Biochemist: What is the target, and where does the binder sit?

Structural biologist: It is a MafI family immunity protein from an Acidimicrobiia bacterium, possibly just one domain. The site is largely helical, mixing hydrophobic side chains with many acidic ones.

Biochemist: The target sequence is: MECSTSLAGVSDPCGLNGCALPWSSCDTGGMSAVDYDDLRGRLMALLIGFGDRLTAEQSRLGHEFLDHNELGLALEIMADWLAEDSAAIADSEHDAMVRLAADMGMDDRVVRVLGDIPRSG

Our starting design, a 93-residue minibinder, is: SAVLYLSPGGALVLREERMIIVLEKVSDELYEATVIQRVEENGKPKHHVFRFIIYSDGSIEVDPESEPLDVLSEEDKERMYRFLREMFEIFRQ

The predicted pose of the binder on its target:
């Protein structure tokens, strides 16, 4: 997970309690405009909306990640599964996932994977 | 490069390039682990989900609901088990 250099001076935003804001929250400054409940709700809507484009096991694991507030992992693994199965997504779904990745300060990897997923329009 | 952290729900999470491990304490005697392993199959990435039960003495069993481990090379299995043992040692502290 990439931490912003603009976090200089905080005693340990990624140090001792470290990434006590786990993984996707190393840059708390980037998260100030978006709350976790909003992010979870947007991710849940996508997960439900993908329907049978995900298997029952994939959907269950996605729900587990969201329940544990592993929001970045949920987004990453959904993108990976859709790309693996060549399951087409709407432009609106793609754009929503890209915005989520940006709102969570996620690495470029997830955006590259999203670009590999086929589009239905 | 691997990142190890505690989730807000209290699970220990390891994330690295090809693998995610979530380790969760279920009871005083049992832990559960979920491993998501990315492997390349026929030129395409594929994720496999393995599940394990880890006892308080450190012994590890494959959960009956796990995907079969035989999709992994012996090298990848050894690497996965090494991470599971290391995470368990950290977590039970």
């Amino acid at each position: 997970m990439e931490c912003s250099t603009s976090l200089a001076g905080v005693s340990d935003p990624c140090g001792l309690n470290g990434c006590a804001l786990p993984w996707s929250s190393c840059d708390t400054g980037g998260m100030s405009a978006v709350d976790y409940d909003d992010l979870r709700g947007r991710l849940m809507a996508l997960l439900i909306g993908f329907g049978d484009r995900l298997t029952a096991e994939q959907s269950r694991l996605g729900h587990e990640f969201l329940d544990h507030n592993e929001l970045g992992l949920a987004l990453e693994i959904m993108a990976d599964w859709l790309a693996e199965d060549s399951a087409a997504i709407a432009d609106s779904e793609h754009d929503a996932m890209v915005r989520l990745a940006a709102d969570m300060g996620m690495d470029d990897r997830v955006v590259r994977v999203l670009g590999d997923i086929p589009r239905s329009g | 490069s691997a990142v190890l952290y505690l989730s807000p729900g209290g699970a220990l999470v390891l994330r690295e390039e090809r693998m995610i491990i979530v380790l969760e304490k279920v009871s005083d005697e049992l832990y559960e682990a979920t491993v998501i392993q990315r492997v390349e199959e026929n030129g395409k990435p594929k994720h496999h989900v393995f599940r394990f039960i880890i006892y308080s003495d450190g012994s590890i069993e494959v959960d009956p609901e796990s995907e079969p481990l035989d999709v992994l090379s012996e090298e990848d299995k050894e690497r996965m088990y090494r991470f599971l043992r290391e995470m368990f040692e950290i977590f039970r502290q």

How do they meet?

Structural biologist: The binder's strands lie against target Leu61, Phe65, Leu73 and Ile77, with polar contacts to Glu64, Glu70, Glu76, Asp80 and Glu84. Every structure here, and every gain, loss or tie, is a computational estimate rather than a measurement. Each candidate is compared with the parent, the best design so far.

Biochemist: What does the binder mutation R15Y do?

Structural biologist: It is predicted to be damaging. Arg15, on the second strand, lies against target Leu73 and forms a salt bridge with Glu76. Tyrosine cannot supply that charge, and the model finds no reliable placement for the candidate.

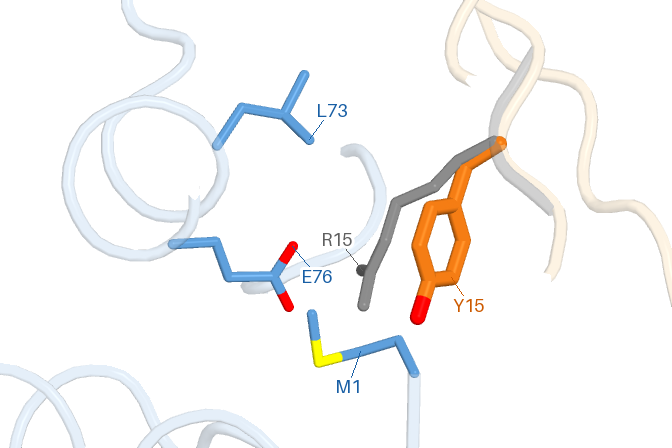
R15Y near target Leu73 and Glu76, with the old side chain gray, the new one orange and target residues blue. Each close-up shows one of several predicted models, with close polar atoms joined by dashes; the description keeps to bonds found in a majority of the models.

Biochemist: And P8E, in a loop?

Structural biologist: That is predicted to be tolerated. Pro8 rests on target Asn69, which glutamate only grazes. The binder shifts and its Ile90 meets target Leu16, but with no net gain the parent stays.

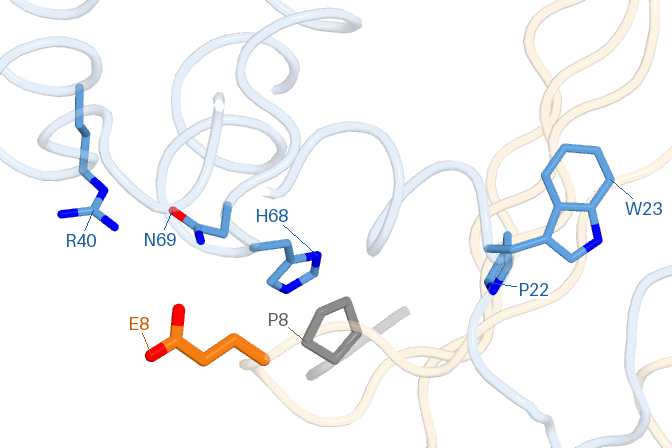
P8E with target Trp23, His68 and Asn69.

Biochemist: What about E32G, on the fourth strand?

Structural biologist: It scores level with the parent. Neither side chain keeps a steady contact with the target, which may explain the indifference, although the pose moves and binder Glu86 reaches target Ser6.

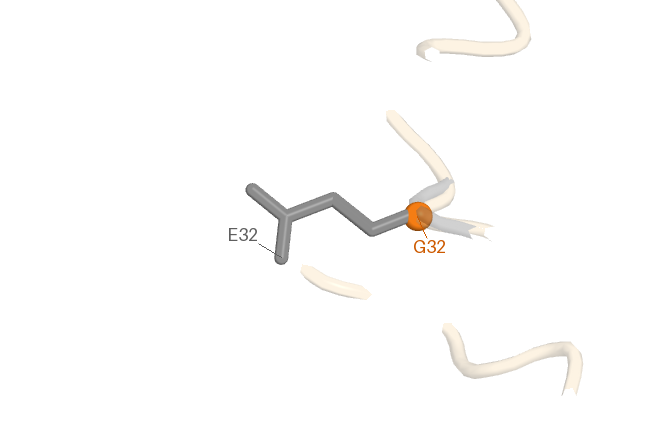
E32G, with no target residue close enough to draw.

Biochemist: How does H47Y fare, on the fifth strand?

Structural biologist: This candidate is less likely to bind, by the model. His47 packs against target Ile77, Asp80 and Glu84, hydrogen bonds to both acids, and also makes a backbone hydrogen bond with Glu84. Tyrosine leaves the pose uncertain, perhaps because its larger ring does not fit.

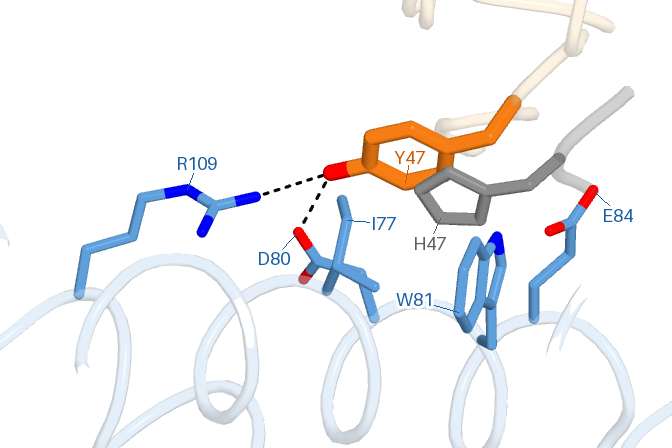
H47Y among target Ile77, Asp80, Trp81 and Glu84.

Biochemist: Suppose the fourth strand takes I36V?

Structural biologist: The prediction is essentially unchanged. Ile36 sits on target Phe65 and Ile77, whereas valine, a carbon shorter, just brushes Leu61 and Ile77 in an altered pose. A branched hydrophobic residue seems adequate even with looser packing.

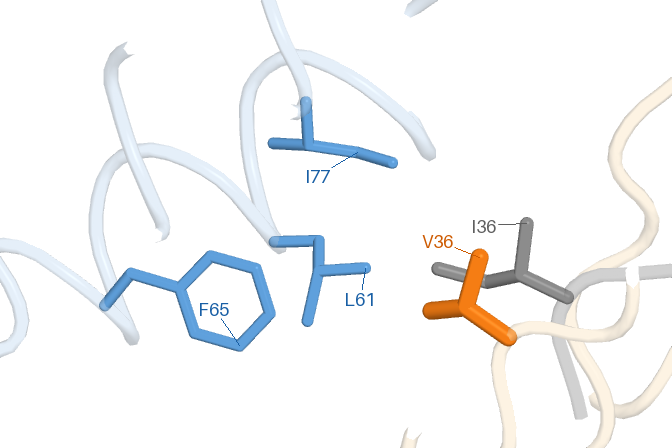
I36V facing target Leu61, Phe65 and Ile77.

Biochemist: And V22I, on the third strand?

Structural biologist: It is predicted to be tolerated. Isoleucine settles onto target Phe65, which valine scarcely reaches, but the binder moves and its Ile36 loses target Ile77. The changes may cancel, and Val22 stays.

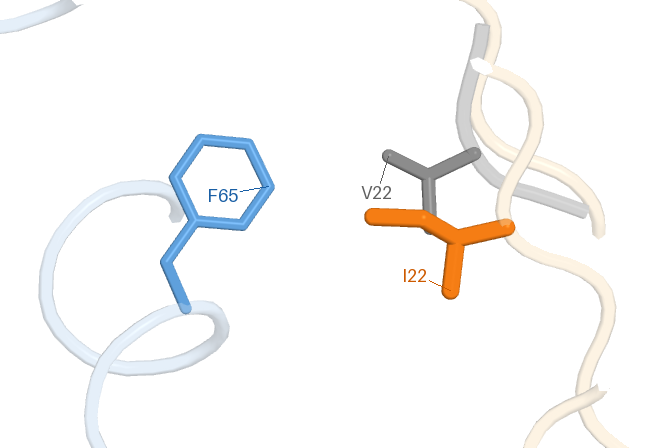
V22I beside target Phe65.

Biochemist: What comes of P45W, on the fifth strand?

Structural biologist: It scores about the same as the parent. The pose shifts, yet tryptophan, like proline, only skims target Glu84. The extra bulk apparently finds nothing to fill.

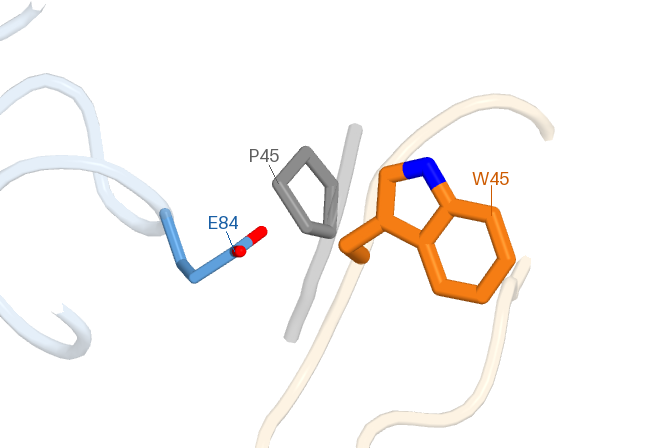
P45W near target Glu84.

Biochemist: Further along that strand, V49R?

Structural biologist: The model expects it to weaken binding. Val49 makes a hydrophobic contact with target Leu61, and arginine yields no dependable pose. Even on an acidic target, a long charged side chain probably suits this nonpolar spot poorly.

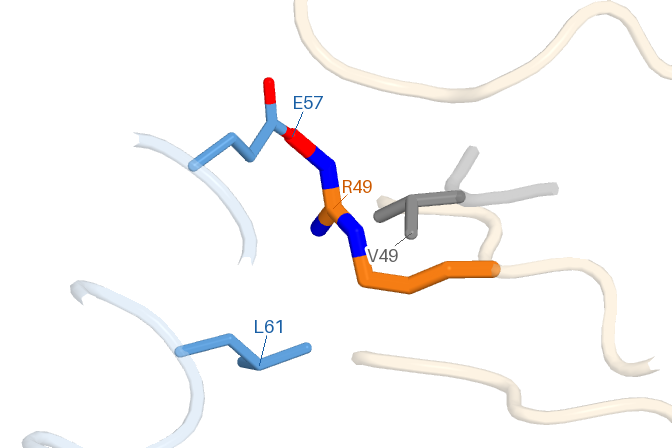
V49R with target Glu57 and Leu61.

Biochemist: What happens with R15L?

Structural biologist: It scores below the parent, and the placement is unresolved. Leucine could in principle pack against target Leu73, but cannot pair with Glu76. Together with the tyrosine result, that suggests position 15 needs its positive charge.

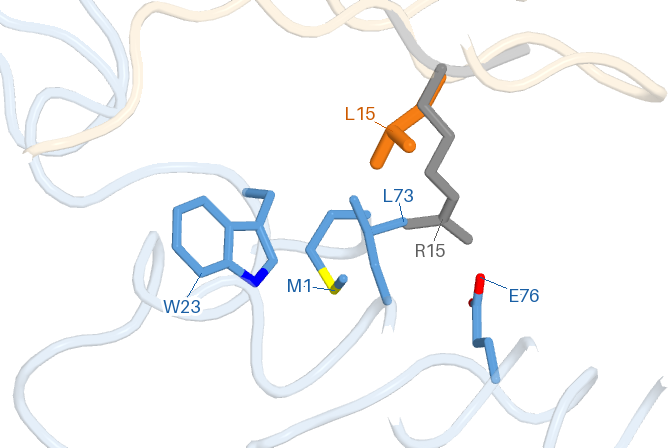
R15L near target Trp23, Leu73 and Glu76.

Biochemist: And I36P?

Structural biologist: That is predicted to be damaging. No convincing complex emerges to replace the packing on target Phe65 and Ile77. Unlike valine, proline lacks a backbone amide hydrogen and restricts the backbone, so it may distort the strand.

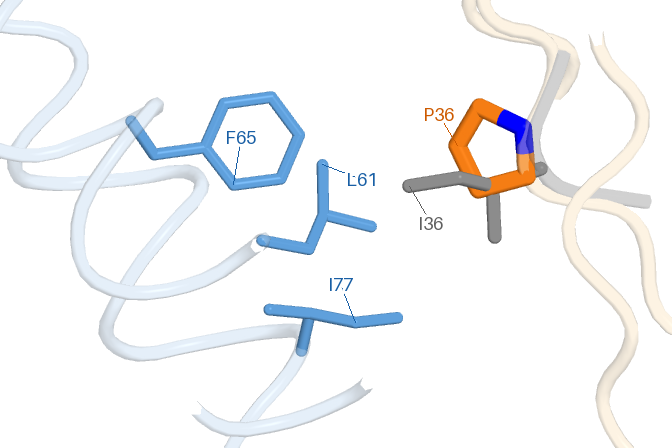
I36P opposite target Leu61, Phe65 and Ile77.

Biochemist: How about P8Q?

Structural biologist: It ties, roughly, with the parent. The binder repositions, and glutamine lies against target Tyr36 where proline touched Asn69. As with glutamate, the loop seems to accommodate a flexible polar residue without profiting.

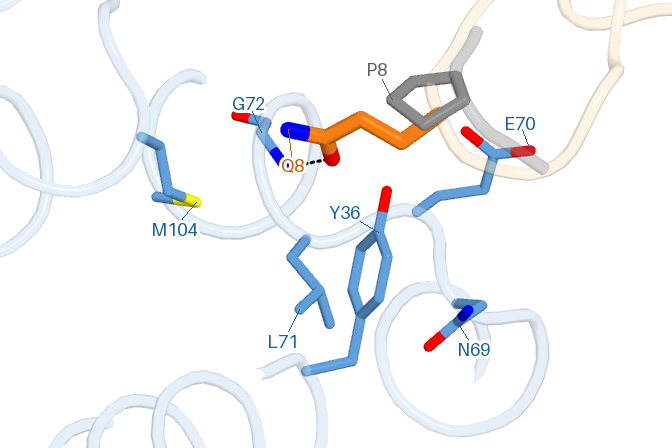
P8Q with target Tyr36, Asn69 and Glu70.

Biochemist: What does I20G do to the third strand?

Structural biologist: It makes the candidate less likely to bind, by the model. Ile20 covers target Leu73, and with glycine the pose becomes doubtful. Removing the side chain presumably uncovers that leucine and may loosen the strand.

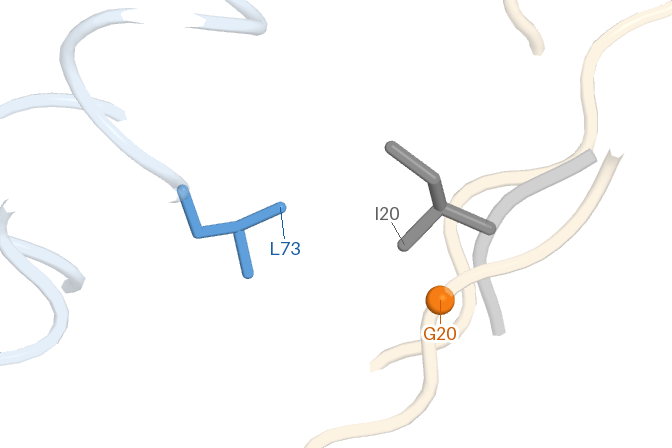
I20G beside target Leu73.

Biochemist: And H47S?

Structural biologist: It scores far above the parent and takes its place. Serine keeps the backbone and side-chain hydrogen bonds to target Glu84, while giving up histidine's packing and its bond to Asp80. The binder shifts, and its Arg38 forms salt bridges with target Glu76 and Asp80, though its Glu24 comes near the like-charged target Glu64. Given the tyrosine result, I infer that a small polar residue lets the strands seat better.

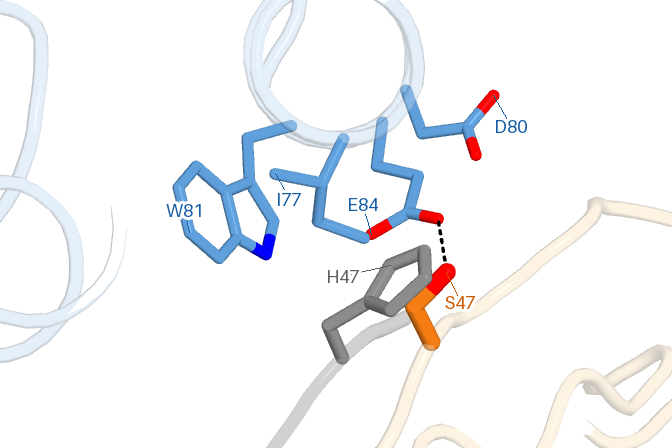
H47S among target Ile77, Asp80, Trp81 and Glu84.

Biochemist: With Ser47 carried forward, what does P8Y do?

Structural biologist: It is predicted to weaken binding. In this parent, Pro8 lightly touches target Tyr36 and Asn69, whereas tyrosine leans on Asp67. As the binder moves, its Glu24 escapes target Glu64 but loses a hydrogen bond to His68, and its Thr34 leaves target Leu61. The ring may pull the strands out of position, although the earlier mutations here had a different parent.

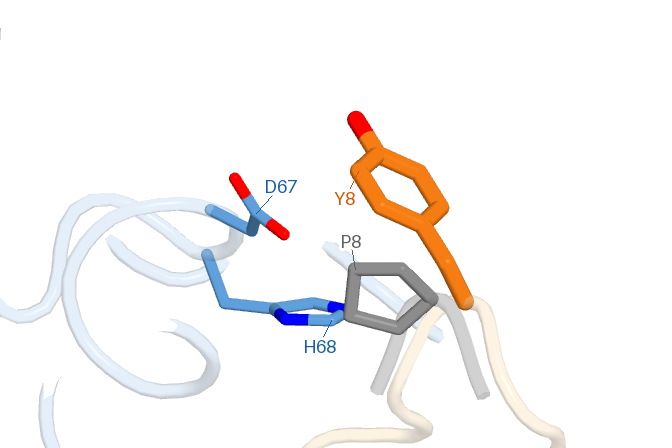
P8Y with target Asp67 and His68.

Biochemist: And A11G, on the second strand?

Structural biologist: This one scores below the parent. Ala11 has a faint contact with target Glu70, and glycine has no steady partner. In the shifted pose, binder Tyr5 gains target Pro13, but binder Thr34 loses Leu61 and binder Arg51 approaches the like-charged target Arg60. The faint contact hardly explains the drop, so added backbone flexibility may contribute.

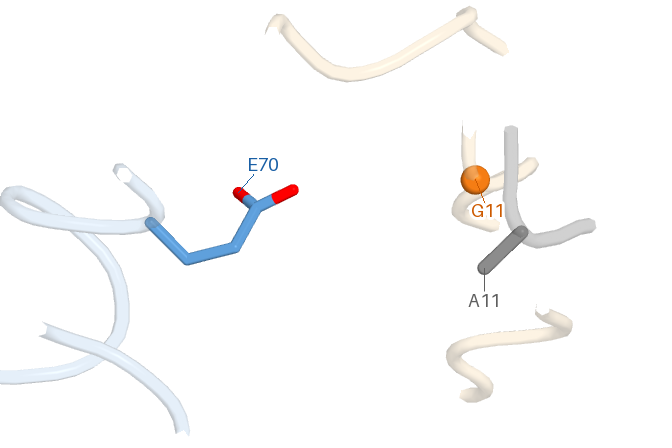
A11G near target Glu70.

Biochemist: What about R38Q, on the fourth strand?

Structural biologist: The model predicts that it is damaging. Arg38 pairs with target Glu76 and Asp80, despite lying near Arg109, while glutamine hydrogen bonds to Glu84. The pose changes, giving binder Lys46 a salt bridge with target Asp85 but bringing binder Arg15 near target Arg109. A neutral amide seems a poor exchange for positive charge beside these acids.

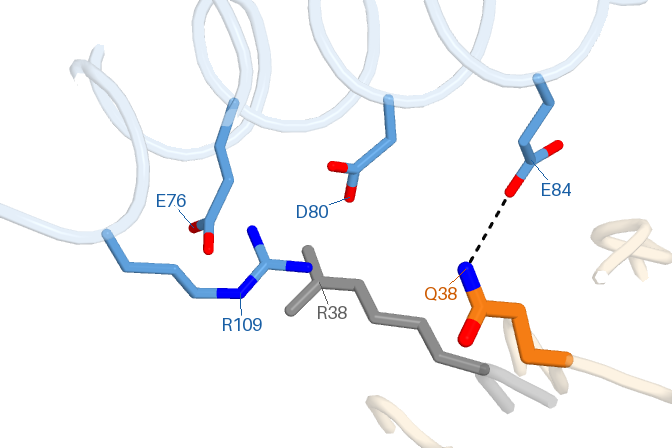
R38Q with target Glu76, Asp80, Glu84 and Arg109.

Biochemist: And I20R?

Structural biologist: It is predicted to be advantageous, and becomes the parent. Arginine keeps isoleucine's packing on target Leu73 and adds a salt bridge to Glu76, though Arg109 is close. Its aliphatic stem probably supplies the cover that glycine cannot. The binder shifts and its Arg38 loses the bridges to Glu76 and Asp80, so those particular pairings appear dispensable once Arg20 is present.

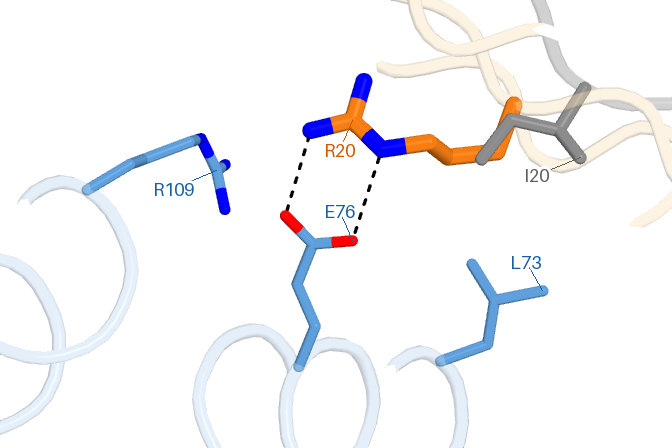
I20R with target Leu73, Glu76 and Arg109.

Biochemist: Which design comes out best overall?

Structural biologist: The one with H47S+I20R, which scores far above the start and has a confidently predicted interface. Its sequence is: SAVLYLSPGGALVLREERMRIVLEKVSDELYEATVIQRVEENGKPKSHVFRFIIYSDGSIEVDPESEPLDVLSEEDKERMYRFLREMFEIFRQ

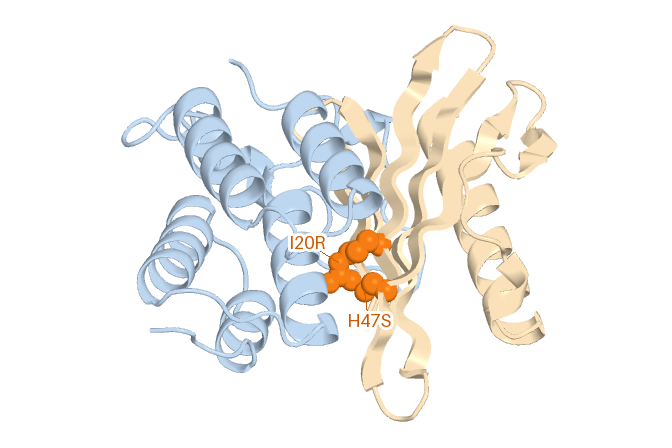
The final complex, with the target pale blue, the binder pale orange and the side chains at H47S and I20R as orange spheres.

Biochemist: So what does this target want from a binder?

Structural biologist: The predictions favor a hydrophobic center with positive charge beside it. Binder Val22 and Ile36 cover target Phe65, Ile36 also reaches Ile77, and binder Thr34 and Val49 cover Leu61. Valine or isoleucine serves at 22 and 36.

For charge, they favor binder Arg15, paired with target Glu76 and Asp107, and binder Arg20, which both covers Leu73 and pairs with Glu76. Binder Arg51 bridges to target Glu64, though no candidate tests it. Position 47 does best with serine, small and able to hydrogen bond to target Glu84.

They argue against tyrosine at 8 or 47, glycine at 11 or 20, proline at 36, arginine at 49, and removing the charge at 15. Glutamine at 38 is also disfavored, at least while position 20 is isoleucine.